# Nanobody variants against a TetR family regulator

The target is a TetR family transcriptional regulator from Actinomycetes.

Target sequence: MSAVGPSTKRYPKGEAKRQEILSAALTVLERDGEAGASMRVIAKEAGISLAGLMHYFPTRDVLLTEIQRDADAKVEELYGNSIAEIDPGELLAQAMLDKARKPGSGTVYLSLAAAAAVDPAHPAGVYLRDRYEKIRALIADYVRNRQADARVPAHVDPDFVATALIAAADGIQIQWMSDPSIDMGAHMRRVWERLLT

Starting nanobody, numbered sequentially rather than by an antibody scheme: QVQLQESGGGLVQAGGSLRLSCAASGYTFIYRAMGWYRQAPGKEREFVAAIKSNGSTKYADSVKGRFTISRDNAKNTVYLQMNSLKPEDTAVYYCAAASWFSSGDFIYWGQGTQVTVSS

Predicted starting complex, target first:
């Protein structure tokens, strides 16, 4: 169920169909996992032909990239400017726990990150690089602001903290995918605390 | 982690009012979008209202003008003020909290509180 409730916005015809396809893809991902989310299965869920699906999203990699882009846009719509005020360690811990409650769709980001890392032509490559840069900037700015008011020691390197925190979040989630007994929230909070000392 | 507990339900005559409360726990409450859903016997759970972290709101057409959602971040509490109640409003009302990751879906749910509107 959507956090913003049913949409009342009117879309141009092509954008409305695009959104229906993205919604169908998320349904298939959550139901069948990423391995079961083939283009054919998604087209069936959306009630269109495979050729019709490929008109909007030529490849599975493009479709998954647009799923991540759309998800990021929805988070921005929900939280807007407030996200910069949130403690990054707590934000990441909660996001990882939220993903654990939706494992079928919650792994798309890591799948794209891994694929783009080994394929320079992957459609997500530019998007994910820019996404990493934005998140690092938010974390580093948060740390700098807390240094300015003496809540974080001046010797702490904000850019290092940002890179290390994101790396820990990604690495902890990868381990959790094969060992769900790992307490991702607790580990994220402890990493965050240690990085600021 | 996120836990939600509704209160304030009960029996009320048509035309009356009730105020539902939802006590939330979790460090990121003040930043999550929160919402109310309801489920009448034999029917699917349906959207009632939502409120974003910045205070902006959305309502189902069936309750617009009669119901008001609000939040008190200091108390980690979300409210649903229900005025001009109708028998059709009879349902279990659920508080919900949104995901932080991709979809903005409501993924945390309370146990629900019964609202019964008599004619």
């Amino acid at each position: 169920m959507s956090a913003v409730g049913p949409s009342t916005k009117r879309y141009p015809k092509g954008e409305a169909k695009r959104q229906e396809i993205l919604s169908a893809a998320l349904t298939v991902l959550e139901r069948d996992g990423e391995a079961g989310a083939s283009m054919r299965v998604i087209a069936k869920e959306a009630g269109i032909s495979l050729a019709g699906l490929m008109h909007y999203f030529p490849t599975r990699d493009v479709l998954l990239t647009e799923i991540q882009r759309d998800a990021d846009a929805k988070v921005e719509e929900l939280y807007g400017n407030s996200i910069a005020e949130i403690d990054p360690g707590e934000l990441l811990a909660q996001a990882m726990l939220d993903k654990a409650r939706k494992p079928g769709s919650g792994t798309v980001y890591l799948s794209l990150a891994a694929a783009a890392a080994v394929d320079p032509a992957h459609p997500a490559g530019v998007y994910l690089r820019d996404r990493y840069e934005k998140i690092r900037a938010l974390i580093a700015d948060y740390v700098r602001n807390r240094q300015a008011d003496a809540r974080v020691p001046a010797h702490v390197d904000p850019d290092f903290v940002a890179t290390a925190l994101i790396a820990a979040a990604d690495g902890i989630q990868i381990q959790w995918m094969s060992d769900p007994s790992i307490d991702m929230g607790a580990h994220m909070r402890r990493v965050w605390e240690r990085l600021l000392t | 982690q996120v836990q939600l507990q509704e209160s304030g339900g009960g029996l009320v005559q048509a035309g009356g009012s009730l105020r539902l409360s939802c006590a939330a726990s979790g460090y990121t409450f003040i930043y999550r979008a929160m919402g109310w859903y309801r489920q009448a016997p034999g029917k699917e759970r349906e959207f009632v209202a939502a409120i974003k972290s910045n205070g902006s709101t959305k309502y189902a057409d069936s309750v617009k003008g009669r119901f008001t959602i609000s939040r008190d971040n200091a108390k980690n509490t979300v409210y649903l003020q229900m005025n001009s109640l109708k028998p059709e409003d009879t349902a279990v009302y659920y508080c919900a909290a949104a995901s932080w990751f991709s979809s903005g879906d409501f993924i945390y749910w309370g146990q629900g509180t019964q609202v019964t509107v008599s004619s």

All structures and binding outcomes here are computed predictions, with nothing measured in an assay.

## 1. Ser99 and Phe106

The binder takes asparagine in place of Ser99 and isoleucine in place of Phe106, both in CDR3. Ser99 only grazes target Tyr79 and Asp98, and Phe106 has no consistent contact. The pair is predicted to be severely damaging. No reliable pose emerges, and the sparse original contacts do not explain why.

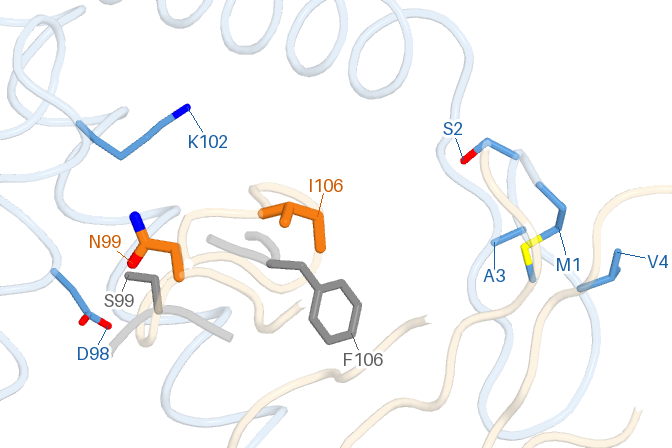
Asparagine and isoleucine in place of Ser99 and Phe106, with old side chains gray, new ones orange and target residues, including Asp98 and Lys102, blue. Each close-up shows one of several predicted models, with close polar atoms joined by dashes; the text follows the consensus of the predictions, so the two can differ.

## 2. Tyr31

CDR1 receives leucine in place of Tyr31, which rests against target Ile86. This variant ranks better than the start and becomes the current lead. Leu31 keeps that contact and adds packing and a backbone hydrogen bond with target Tyr79, while binder Trp100 trades target Ile86 for Ile83. The smaller hydrophobic side chain may let the loop settle closer.

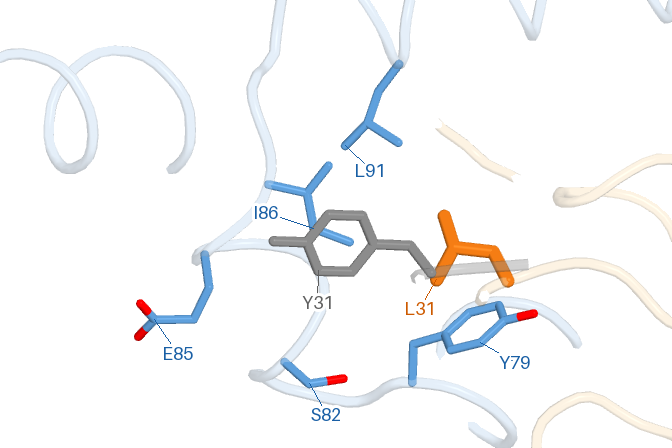
Leucine in place of Tyr31, with target Tyr79, Ile86 and Leu91.

## 3. Ser99 and Ile107

This variant has arginine in place of Ser99 and glycine in place of Ile107. In the current lead, Ser99 hydrogen-bonds to target Asp98, while Ile107 lies against target Asp98 and Lys102 and forms a backbone hydrogen bond with Arg101. A much weaker binder is expected. The complex is unresolved, and either added bulk or a loosened CDR3 could be responsible.

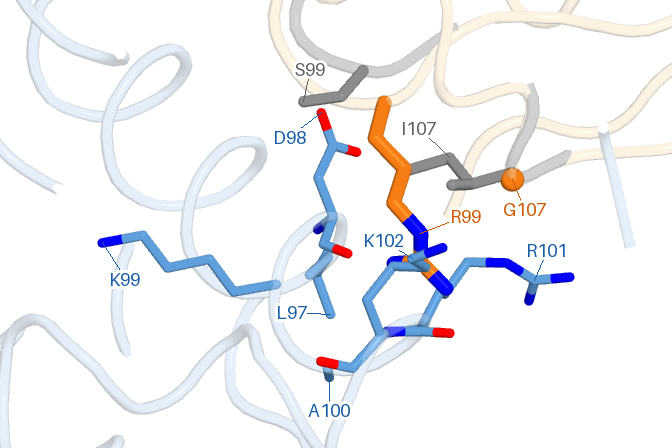
Arginine and glycine in place of Ser99 and Ile107, overlaid on the earlier pose near target Asp98, Arg101 and Lys102.

## 4. Arg32 and Asp105

The mutations are asparagine in place of Arg32 in CDR1 and histidine in place of Asp105 in CDR3. Arg32 hydrogen-bonds to target Gln94 and pairs with Asp98, while Asp105 pairs with target Lys102. The variant ranks worse. It docks differently, with Asn32 hydrogen-bonding to target Tyr79, and His105 touching target Asp72 and Val75 and hydrogen-bonding to Arg131. Losing the salt bridges probably undermines the original orientation.

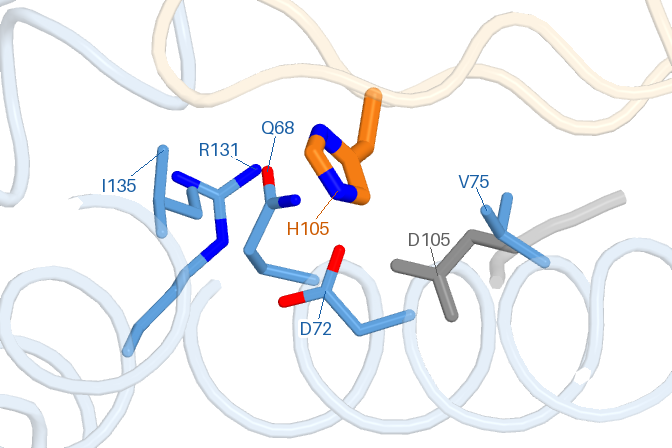
Histidine in place of Asp105 near target Asp72, Val75 and Arg131, with the old binder overlaid on the new pose.

## 5. Ile107

Serine goes in place of Ile107, the CDR3 residue that meets target Asp98, Arg101 and Lys102. Even alone, this mutation is predicted to be highly damaging, leaving no dependable pose. Serine can offer the same backbone hydrogen bond, so the isoleucine side chain itself appears important, for packing or for loop shape.

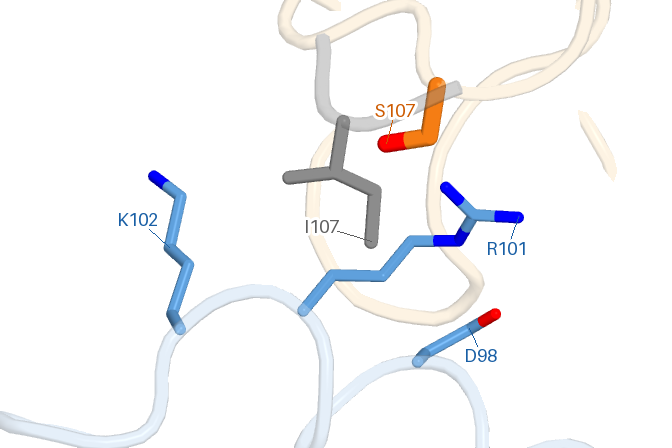
Serine in place of Ile107, with target Asp98, Arg101 and Lys102.

## 6. Tyr27 and Trp100

Here phenylalanine stands in place of Tyr27 in CDR1, and leucine in place of Trp100 in CDR3. Tyr27 touches target Asp87 and Glu90. Trp100 covers target Ile83, Leu91, Gln94 and Ala95, with a backbone hydrogen bond to Asp98. The combination is predicted to be advantageous and becomes the current lead.

Phe27 and the binder's Gly26 backbone now engage target Gln94, which binder Thr28 releases. Leu100 retains the target Gln94, Ala95 and Asp98 contacts and adds a backbone hydrogen bond to Tyr79. Less bulk may let the backbone approach, though neither mutation can be credited alone.

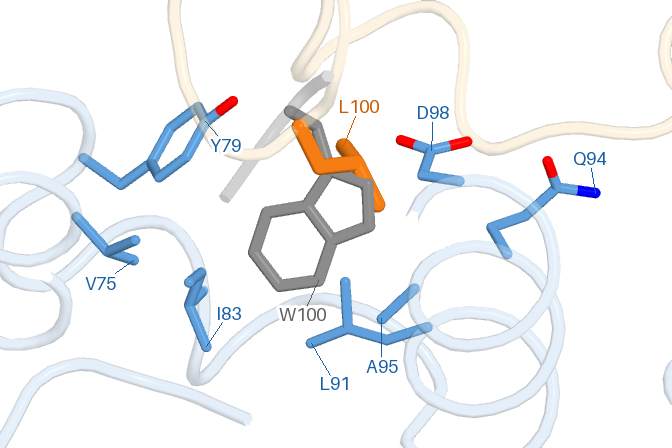
Leucine in place of Trp100, with target Tyr79, Gln94, Ala95 and Asp98.

## 7. Phe27 and Thr28

CDR1 takes tyrosine in place of Phe27 and valine in place of Thr28. Phe27 contacts target Gln94, and Thr28 contacts target Ile86 and Glu90. Expected to be a stronger binder, this variant takes over as the current lead. Tyr27 returns to target Glu90 and Val28 spans target Glu90, Leu91 and Gln94, although binder Gly26 loses its hydrogen bond. A methyl replacing threonine's hydroxyl plausibly suits Leu91, but the gain belongs to the pair.

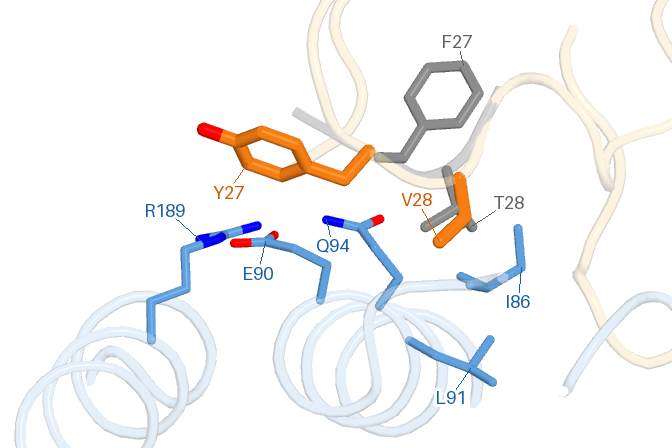
Tyrosine and valine in place of Phe27 and Thr28, with target Glu90, Leu91 and Gln94.

## 8. Leu31

The mutation is aspartate in place of Leu31, which nestles against target Tyr79 and Ile86. It ranks far worse. Asp31 keeps the backbone hydrogen bond and Ile86 contact but stops packing against Tyr79. The pose shifts, and binder Val28 loses target Leu91 and Gln94. A carboxylate is probably costly to bury on this hydrophobic patch.

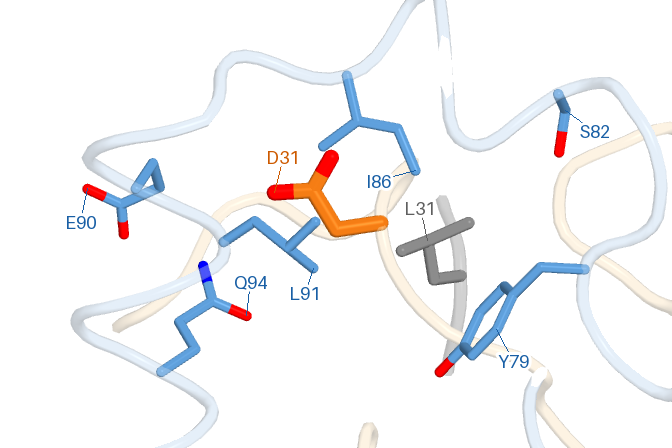
Aspartate in place of Leu31, with target Tyr79, Ile86 and Leu91.

## 9. Leu100

CDR3 receives phenylalanine in place of Leu100, which packs against target Gln94, Ala95 and Asp98. The result is expected to be a weaker binder. Phe100 preserves the backbone hydrogen bonds but lies against target Val75, Tyr79, Ile83 and Leu91 instead. The ring may fit less comfortably than leucine despite its hydrophobic neighbors.

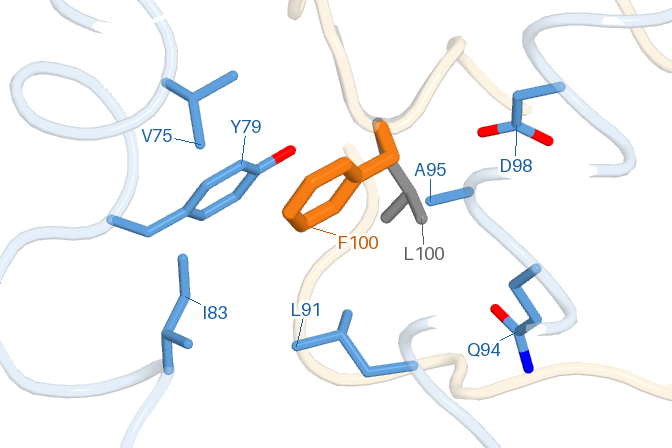
Phenylalanine in place of Leu100, with target Val75, Tyr79, Ile83 and Leu91.

## 10. Ser103

This variant carries lysine in place of Ser103, a CDR3 residue that just brushes target Leu78. The mutation is predicted to be damaging. Lys103 does pack against Leu78, but that may not repay the cost of restraining a long, charged side chain beside a nonpolar one.

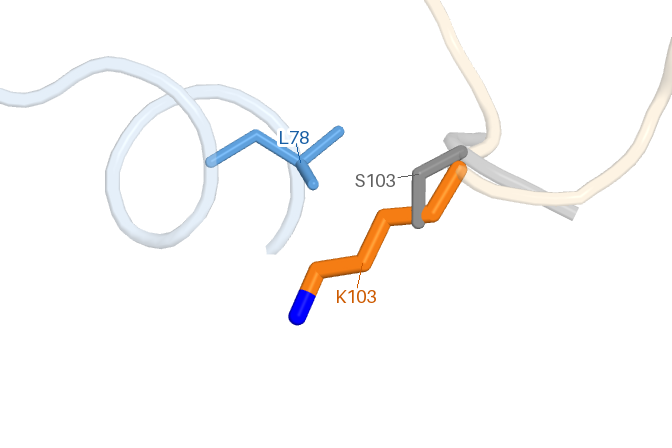
Lysine in place of Ser103, with target Leu78.

## 11. Tyr27 and Val28

Serine goes in place of Tyr27, and tryptophan in place of Val28. Both old residues touch target Glu90, and Val28 also reaches target Leu91 and Gln94. The pair ranks worse than the current lead. Ser27 scarcely reaches Glu90 and Trp28 meets only Gln94, although binder Leu31 picks up Leu91. Lost aromatic packing, an oversized tryptophan or both could be the cause.

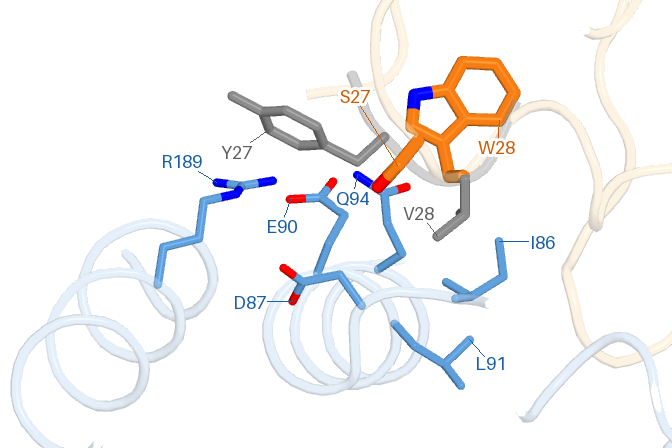
Serine and tryptophan in place of Tyr27 and Val28, with target Glu90, Leu91 and Gln94.

## 12. Asp105 and Tyr108

CDR3 takes isoleucine in place of Asp105 and tryptophan in place of Tyr108. Asp105 forms a salt bridge with target Lys102, while Tyr108 hydrogen-bonds to target Asp98 and leans on Arg101. Together the mutations are predicted to be very damaging. No convincing pose remains, possibly because both the carboxylate and the hydroxyl are gone from this charged region.

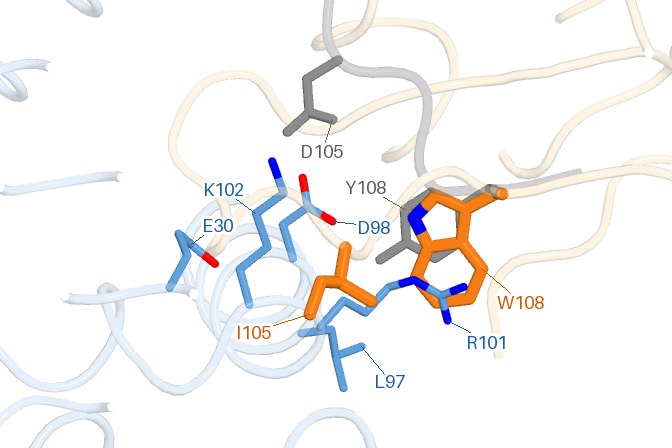
Isoleucine and tryptophan in place of Asp105 and Tyr108, overlaid on the earlier pose near target Asp98, Arg101 and Lys102.

## 13. Val28

The binder has serine in place of Val28, which sits against target Glu90, Leu91 and Gln94. A weaker binder is expected. Ser28 only skims Gln94, and new contacts elsewhere, including binder Tyr27 with target Ile86 and the Asp87 backbone, do not compensate. Serine is probably too small and polar to reproduce valine's packing.

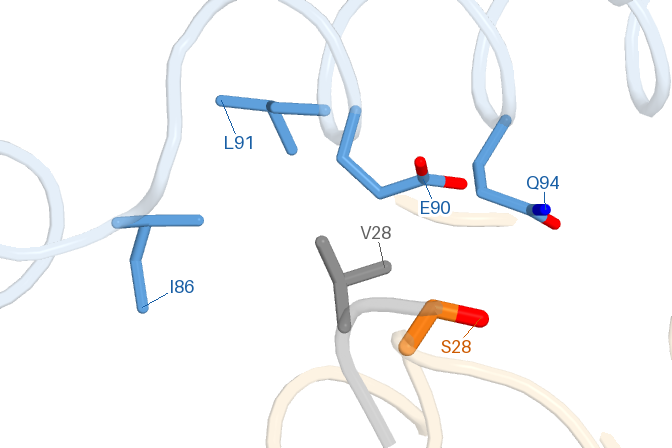
Serine in place of Val28, with target Ile86, Glu90, Leu91 and Gln94.

## 14. Ser99 and Ile107

Arginine goes in place of both Ser99 and Ile107. Ser99 lightly touches target Tyr79 and Asp98, and Ile107 rests on target Asp98 and Arg101. The variant ranks far worse and cannot be placed reliably. Long cationic side chains may crowd CDR3 or repel target Arg101 and Lys102, though losing the isoleucine could be enough.

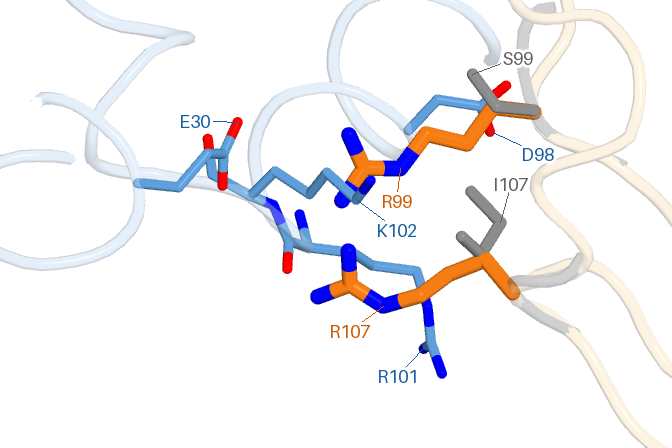
Arginines in place of Ser99 and Ile107, overlaid on the earlier pose near target Asp98, Arg101 and Lys102.

## 15. Val28

CDR1 receives aspartate in place of Val28, the neighbor of target Glu90, Leu91 and Gln94. This is predicted to be damaging. Asp28 keeps only Gln94, and binder Arg32 loses its hydrogen bond to that residue, while binder Ile30 gains target Ile86. A negative charge likely sits poorly beside acidic Glu90 and nonpolar Leu91.

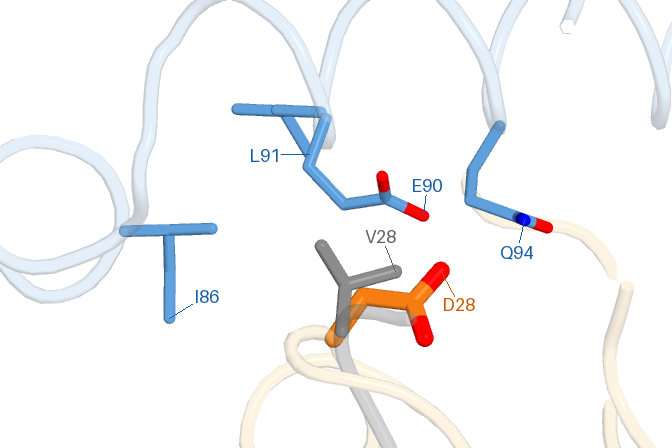
Aspartate in place of Val28, with target Ile86, Glu90, Leu91 and Gln94.

## 16. Leu31

The mutation is isoleucine in place of Leu31, which packs against target Tyr79 and Ile86 and makes a backbone hydrogen bond to Tyr79. The variant is expected to be a far weaker binder. It adopts another pose, in which Ile31 merely grazes target Leu78. Size and hydrophobicity hardly change, so branching next to the backbone is the likely problem.

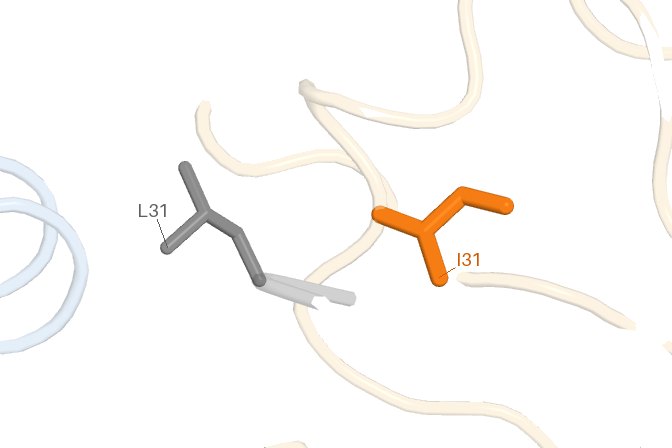
Isoleucine in place of Leu31, with the old binder overlaid on the new pose and no target residue near enough to draw.

## The best design and what the target favors

The best design is variant 7, which ranks far better than the start and has a moderately confident predicted interface. It carries valine in place of Thr28, leucine in place of Tyr31 and leucine in place of Trp100.

Final sequence: QVQLQESGGGLVQAGGSLRLSCAASGYVFILRAMGWYRQAPGKEREFVAAIKSNGSTKYADSVKGRFTISRDNAKNTVYLQMNSLKPEDTAVYYCAAASLFSSGDFIYWGQGTQVTVSS

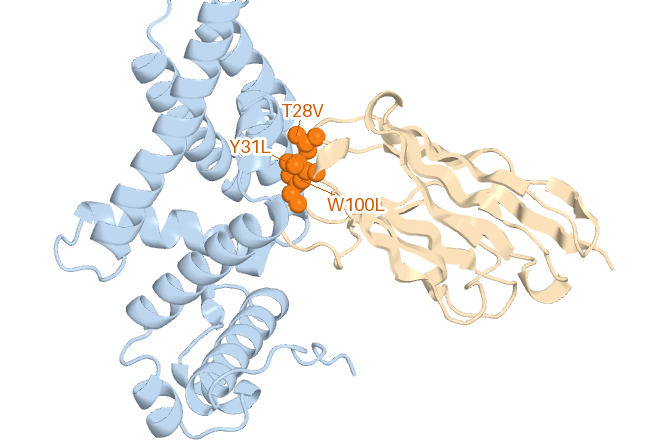
The final complex, with the target pale blue, the binder pale orange and side chains that differ from the start as orange spheres.

The predictions favor aliphatic binder residues of a particular shape: Val28 against target Glu90, Leu91 and Gln94, Leu31 against target Tyr79 and Ile86, Leu100 against target Gln94, Ala95 and Asp98, and Ile107 against target Asp98 and Arg101. Binder Tyr27 and the untested Phe101 add aromatic packing.

They also favor keeping binder Arg32 and Tyr108 as polar partners for target Asp98, and binder Asp105 opposite target Lys102, although these residues are varied only in paired mutations.

On the binder, the predictions argue against aspartate at 28 or 31, serine at 28 or 107, isoleucine at 31, phenylalanine at 100 and lysine at 103. Close fit and matched charge appear to matter more than added bulk or extra contacts.